Mutating a minibinder against a Bacteroidota HAD family hydrolase

The starting design was a 91-residue minibinder with three helices and an acidic, glycine-rich loop between the second and third. It could not be placed reliably on its target, a HAD family hydrolase from Bacteroidota (possibly a single domain of the protein). All structures and binding effects described here were computed, not measured.

Target sequence: MVISFDLDDLLIPGTKKFDTESQNLFQKITGVEKIRKGTIALFRELRERGHSIYIYTSSYRKQSSINFIFKSHGIPVDFAINRQIHNKELKERKNISSKLPSAFGIDLHIDDSDGVAIEGERFNFRIIIIKEDDCNWIKSILNKI

Starting design: QKKKKLDEYEEEVYKKLKKLDDDEREEFMEEYKEYLEQFKKDDDGDGDDDSDDGGIGEEDREELMKEFEELFKIFMKIMERLFKEFERRLQ

Predicted complex (target, then binder):
Amino acid sequence: MVISFDLDDLLIPGTKKFDTESQNLFQKITGVEKIRKGTIALFRELRERGHSIYIYTSSYRKQSSINFIFKSHGIPVDFAINRQIHNKELKERKNISSKLPSAFGIDLHIDDSDGVAIEGERFNFRIIIIKEDDCNWIKSILNKI
Amino acid sequence: QKKKKLDEYEEEVYKKLKKLDDDEREEFMEEYKEYLEQFKKDDDGDGDDDSDDGGIGEEDREELMKEFEELFKIFMKIMERLFKEFERRLQ
């Protein structure tokens, strides 16, 4: 499957907080952004199962910045979709939803926003909602694939 | 404005590196080597693919490569300052 993940407030702390992966000395010194605890194990398991991993964010973060974060944690992603790429691909349809995973060949999208879950029902794309206080979020995802 | 922000980042990292003891510097250098090897492997990859899968366009791929090169230059610049500081403390 092609599985996509939201970025901010799902994998990267922002207004929502959660435990993060331990940083090595290089990451501490260079200031690589922290990622949610369990992300490394989850991404490795998904790859071992033969899945593709995308990032799909509604932010304008540059693709290279997104790729740098995950590559620096040893878990590079296959593709990063930011708002610019979303707008470019959807063109006239760019405002029908905040995210449209089906337009990018995504089979499952992981997000923290209930609004995106409503969009999933409306536009018929599969979504799993993970909240910041979910300590078993990896199992929740792996049980549904 | 972008250059000013990069200079401030480099100085902040440099200050952190100067505070390291000898064991921490050795650990950092090992982790840096691993980081460089990771980026070299991706740069050596065959990214030239004629198949059209409806993925990212050629323009978007080119933009990604430019951003990647800029980040690498920043790290190389920081590492040059580190090696000079290391050599300065002793030969």

Mutations always refer to the binder. Each design was built from, and compared with, the best one so far, called the working design.

1. Y32E, in helix 2, ranked lower. It replaced an aromatic ring with a carboxylate, but neither version had a dependable placement, so no contact explained the loss.

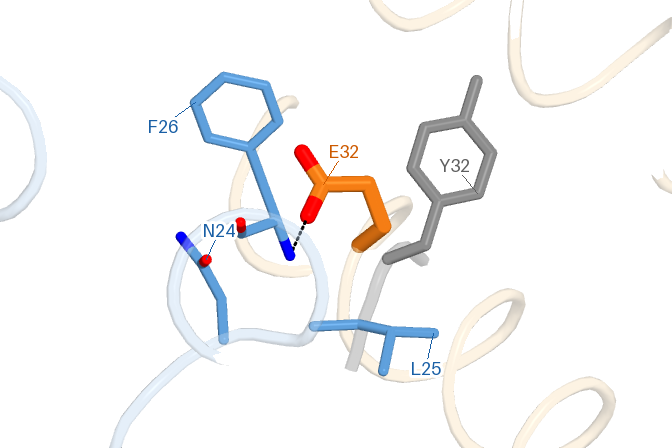
Y32E near target Asn24, Leu25 and Phe26, with the old binder overlaid on the new pose; the old side chain is gray, the new one orange and target residues blue. Each close-up shows one of several predicted models, with close polar atoms joined by dashes; the text follows the consensus of the predictions, so the two can differ.

2. K16D/Q38E/D42I was predicted to bind worse. These mutations in helices 1 and 2 made the binder more acidic overall. Its position stayed uncertain, and none could be blamed individually.

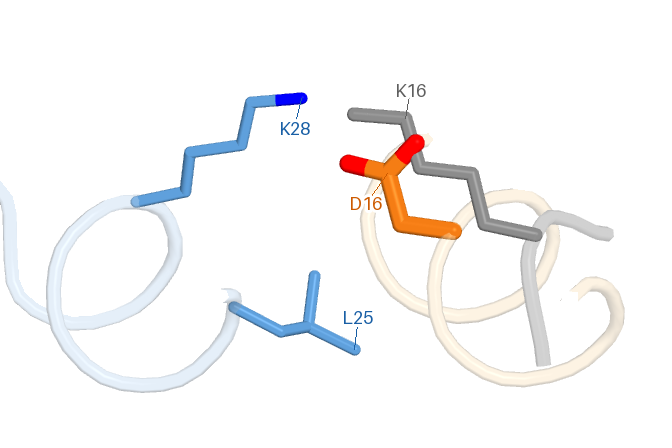
K16D near target Leu25 and Lys28, with the old binder overlaid on the new pose.

3. I56V was predicted to be neutral and was not kept. The shorter side chain, in the long loop, made no consistent contact with the target.

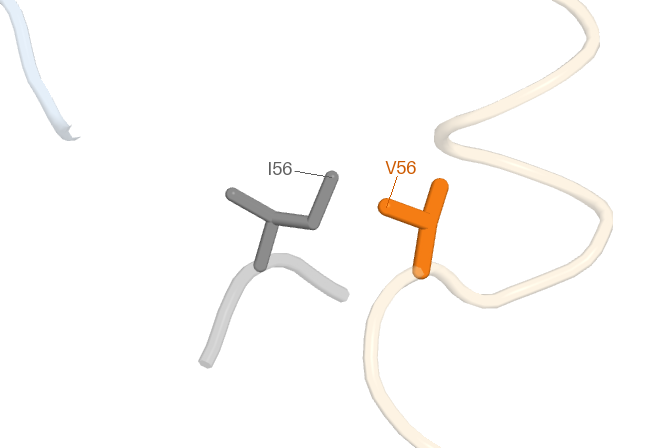
I56V, with the old binder overlaid on the new pose and no target residue near enough to draw.

4. Q38S/E59Q/L64D ranked about level with the start. In helix 3, Gln59 hydrogen-bonded to target Asn67 and lay against target Phe79, while Asp64 met target Ser64. Ser38 found no lasting partner. The starting sequence remained the working design.

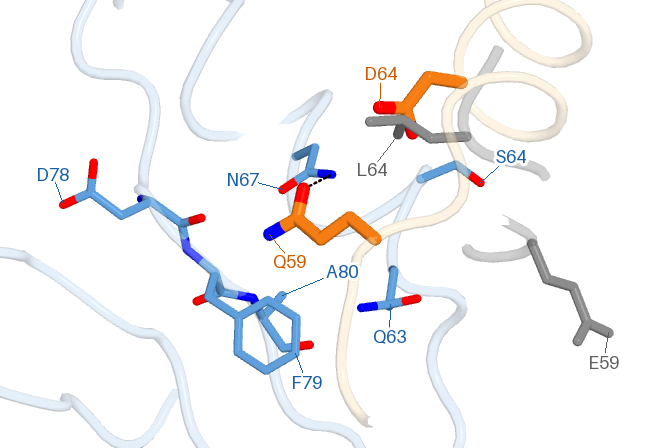
L64D and E59Q near target Gln63, Ser64, Asn67 and Phe79, with the old binder overlaid on the new pose.

5. E31Q brought a predicted gain and became the working design. Where the start had no settled placement, Gln31 in helix 2 now rested against target Asn24, Leu25 and Phe26 and hydrogen-bonded to the backbone of the latter two. An amide can donate hydrogen bonds, unlike a carboxylate, and is easier to bury beside nonpolar residues. Either property may have helped seat the binder.

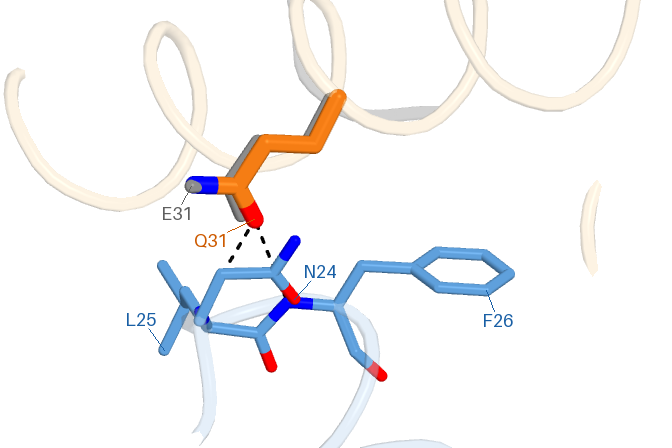
E31Q with target Asn24, Leu25 and Phe26.

6. Q38S alone made little difference to the prediction and was set aside. Gln38 in helix 2 had leaned on target Lys71, which serine only grazed, and binder Ile56 lost touch with target Phe79. Neither contact appeared to contribute much at this stage.

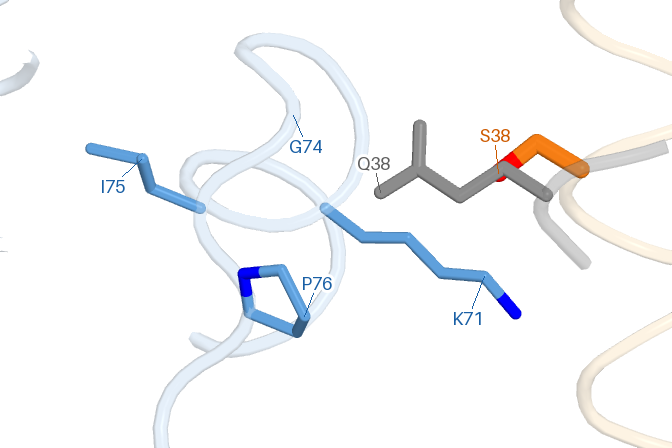
Q38S with target Lys71, Gly74 and Pro76.

7. E27I left the ranking essentially unchanged and was not adopted. Glutamate and isoleucine at this helix 2 position both touched target Leu25, so a more hydrophobic partner offered no evident advantage. Binder Glu67 also gained a hydrogen bond to target Ser65.

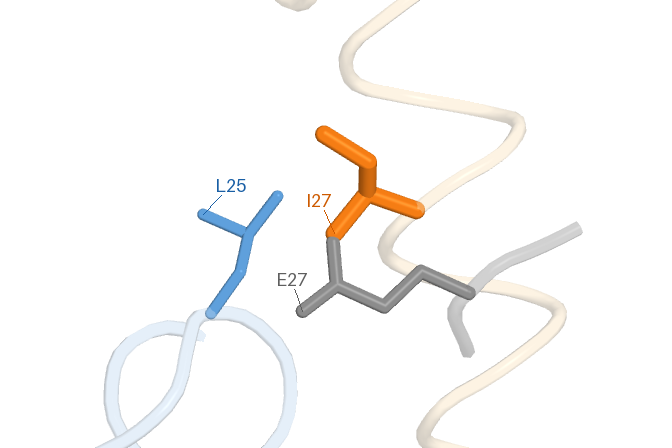
E27I with target Leu25.

8. Y35F came out ahead in the prediction and was carried forward. Tyr35 in helix 2 had sat against target Phe26 and Ser72; phenylalanine kept both and also reached target Phe68. Removing the hydroxyl probably suited this aromatic patch, where tyrosine had shown no hydrogen bond to the target. Elsewhere, binder Phe68 met target Lys71 and binder Met79 met target Thr30.

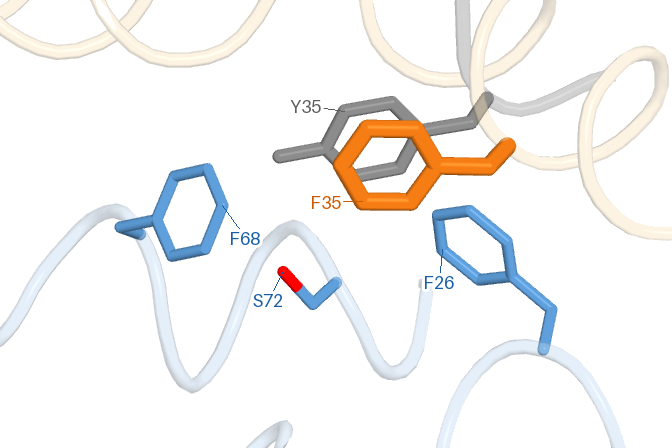
Y35F with target Phe26, Phe68 and Ser72.

9. F39V was predicted to bind far worse. Phe39, a helical turn beyond Phe35, had covered target Phe68 and Lys71, and valine held neither, presumably being too short. Helix 3 contacts changed too, with binder Phe68 leaving target Asn67 and binder Leu71 leaving target Ser64.

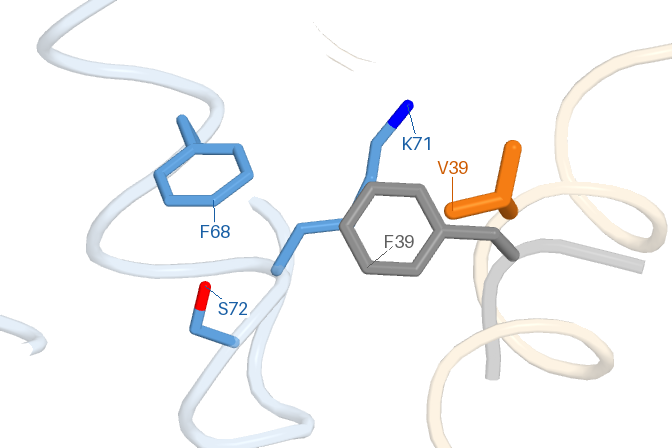
F39V with target Phe68, Lys71 and Ser72.

10. D53V/I56F/D60F gave a large predicted gain and became the working design. In the loop, Asp53 had been unengaged, whereas Val53 touched Phe79 on a target strand. Ile56 had contacted only that residue, but Phe56 extended to target Glu89, Ala103 and Phe104. In helix 3, Phe60 gave up the aspartate's salt bridge to target Lys88, nestled against target Phe79, Ile85 and Lys88, and made a backbone hydrogen bond to target Gln63. Binder Glu59 took over the salt bridge, and binder Lys16 gained a hydrogen bond to the backbone of target Ile29. A hydrophobic cluster around target Phe79 plausibly outweighed a few contacts lost elsewhere, though no single mutation could be credited.

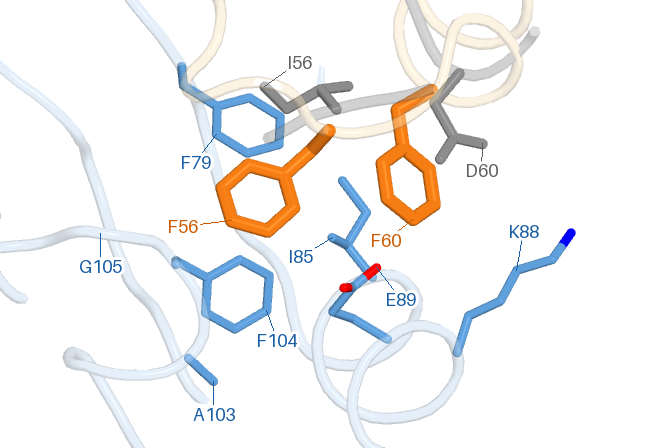
I56F and D60F with target Phe79, Ile85, Lys88, Glu89, Ala103 and Phe104.

11. Y9F ranked far lower. Both rings at this helix 1 position lay against target Thr30, but only tyrosine hydrogen-bonded to its backbone. Binder Phe60 also lost its hold on target Ile85 and its hydrogen bond to target Gln63. Unlike the hydroxyl at position 35, this one had a partner on the target and seemed to help anchor the binder.

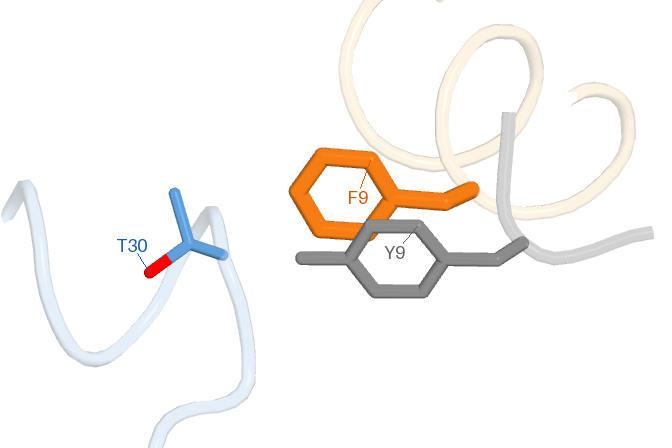
Y9F with target Thr30.

12. D46K was neutral in the prediction and was not retained. Neither residue engaged the target from this loop position, which likely explained why reversing the charge mattered so little.

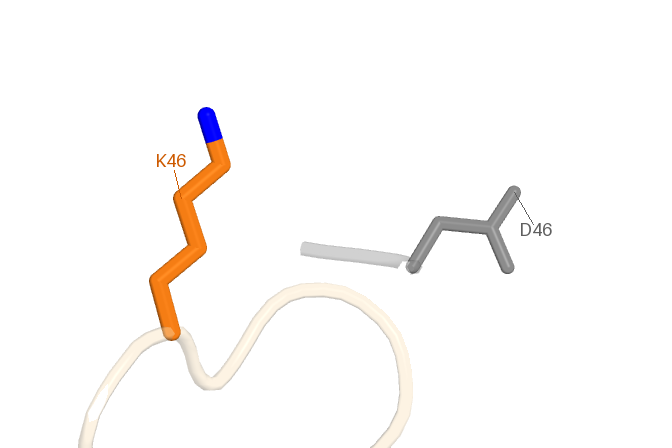
D46K, with the old binder overlaid on the new pose and no target residue near enough to draw.

13. V53I ranked about the same, so valine stayed. Either branched side chain rested on target Phe79. The extra carbon brought no clear benefit, nor did a new hydrogen bond from binder Gln38 to the backbone of target Lys71.

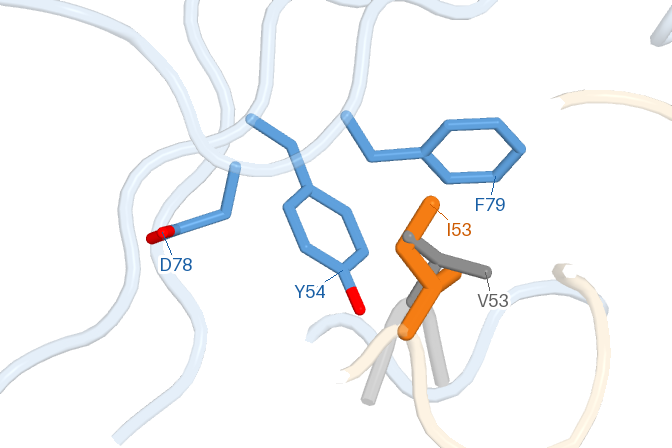
V53I with target Tyr54, Asp78 and Phe79.

14. F28L/Q38I/E67L was predicted to be strongly deleterious. In helix 2, Leu28 kept the ring's contacts with target Leu25, Phe26 and Ile29, and Ile38 leaned on target Lys71, which glutamine had only brushed. In helix 3, Glu67 had touched target Lys62 and hydrogen-bonded to the backbone of target Gln63 and Ser64, as well as the Ser64 side chain. Leucine kept none of this, and the binder shifted on the target. The lost polar network was a plausible cause, but the mutations were not tested separately.

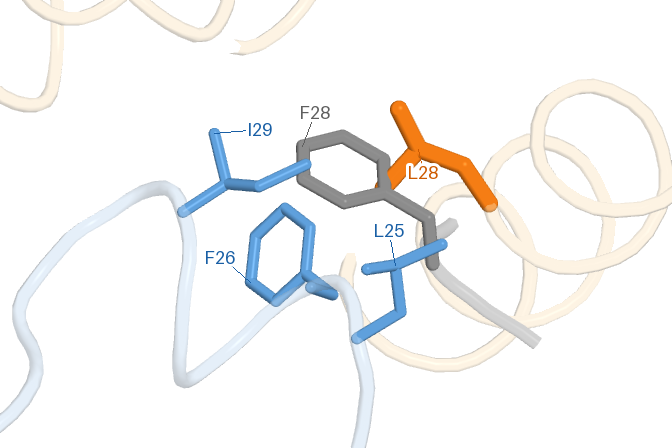
F28L with target Leu25, Phe26 and Ile29, with the old binder overlaid on the new pose.

15. K16G produced a large predicted loss. Lys16 in helix 1 had lain along target Ile29 and hydrogen-bonded to its backbone, while glycine hardly reached it. Lysine probably contributed both its aliphatic stem and its amino group, and glycine may also have loosened the helix.

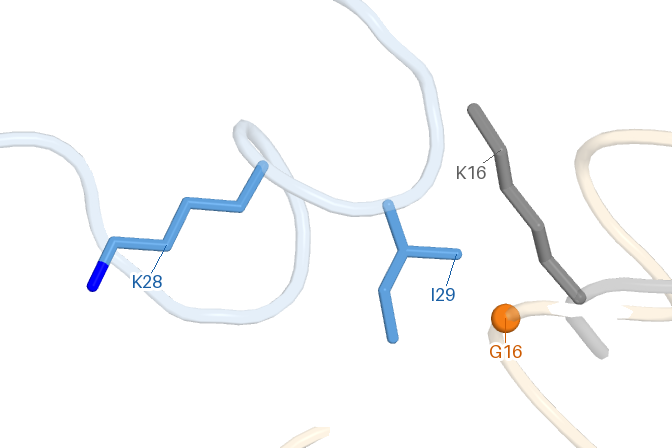
K16G with target Lys28 and Ile29.

16. E59P fell far behind in the prediction. Glu59, early in helix 3, had formed a salt bridge with target Lys88, whereas proline made no stable contact. Binder Phe56 also lost target Glu89, and binder Lys16 its hydrogen bond. The missing charge, proline's constraint on the backbone, or both could have been responsible.

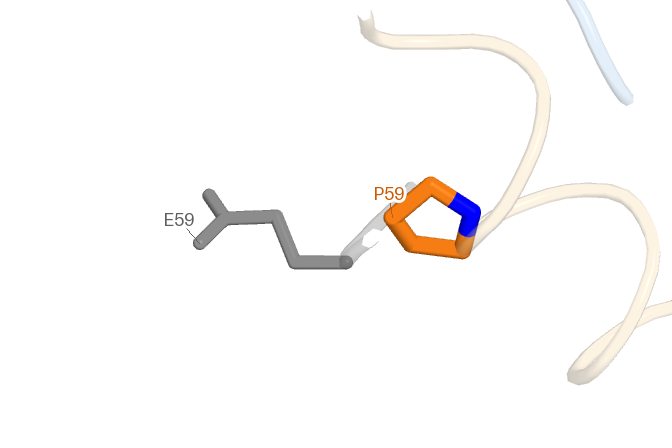
E59P, with the old binder overlaid on the new pose and no target residue near enough to draw.

17. F68Y was predicted to bind much worse. Binder Phe68 in helix 3 had fitted against target Ser64, Asn67 and Lys71. Tyrosine traded that fit for a hydrogen bond to Asn67, and the salt bridge from binder Glu59 to target Lys88 disappeared. The site apparently could not take a hydroxyl without disturbing the interface.

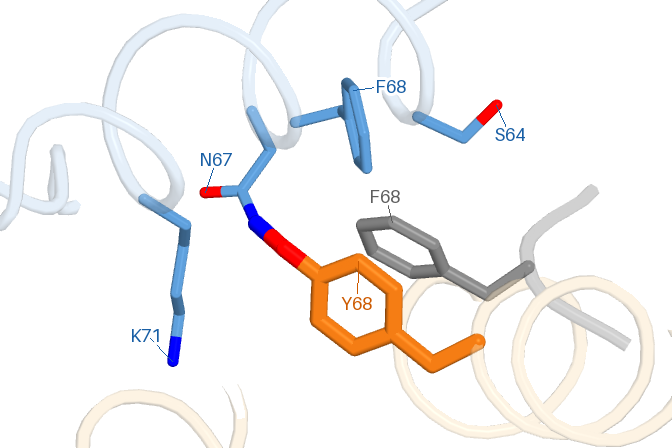
F68Y with target Ser64, Asn67, Phe68 and Lys71.

The best design overall was design 10, carrying E31Q/Y35F/D53V/I56F/D60F. It ranked far higher than the start, and its interface was predicted with confidence.

Final design: QKKKKLDEYEEEVYKKLKKLDDDEREEFMEQYKEFLEQFKKDDDGDGDDDSDVGGFGEEFREELMKEFEELFKIFMKIMERLFKEFERRLQ

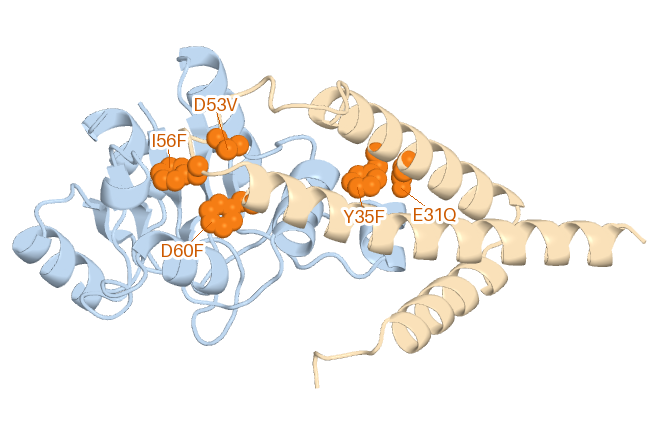
The final complex, with the target pale blue, the binder pale orange and side chains that differ from the start as orange spheres.

Against this target, the predictions favored hydrophobic coverage of two regions. Around target Leu25, Phe26, Ile29 and Phe68, the binder presented Phe28, Tyr32 and Phe35, with phenylalanine preferred to tyrosine at 35. Beside them, target Lys71 was flanked by binder Phe39, which needed its bulk, and binder Phe68, which did better without a hydroxyl. Around target Phe79, Ile85 and Phe104, the favored combination was binder Phe56 and Phe60 with valine or isoleucine at 53.

The predictions also favored polar groups with specific partners: binder Tyr9, Lys16 and Gln31 against the target backbone from Leu25 to Thr30, binder Glu59 against target Lys88, and probably binder Glu67 against target Gln63 and Ser64. Binder positions 27, 38 and 46 tolerated the single mutations tried. The changes to avoid were removing those polar groups, shrinking Phe39, adding a hydroxyl at 68, and placing glycine at 16, proline at 59 or glutamate at 31 or 32.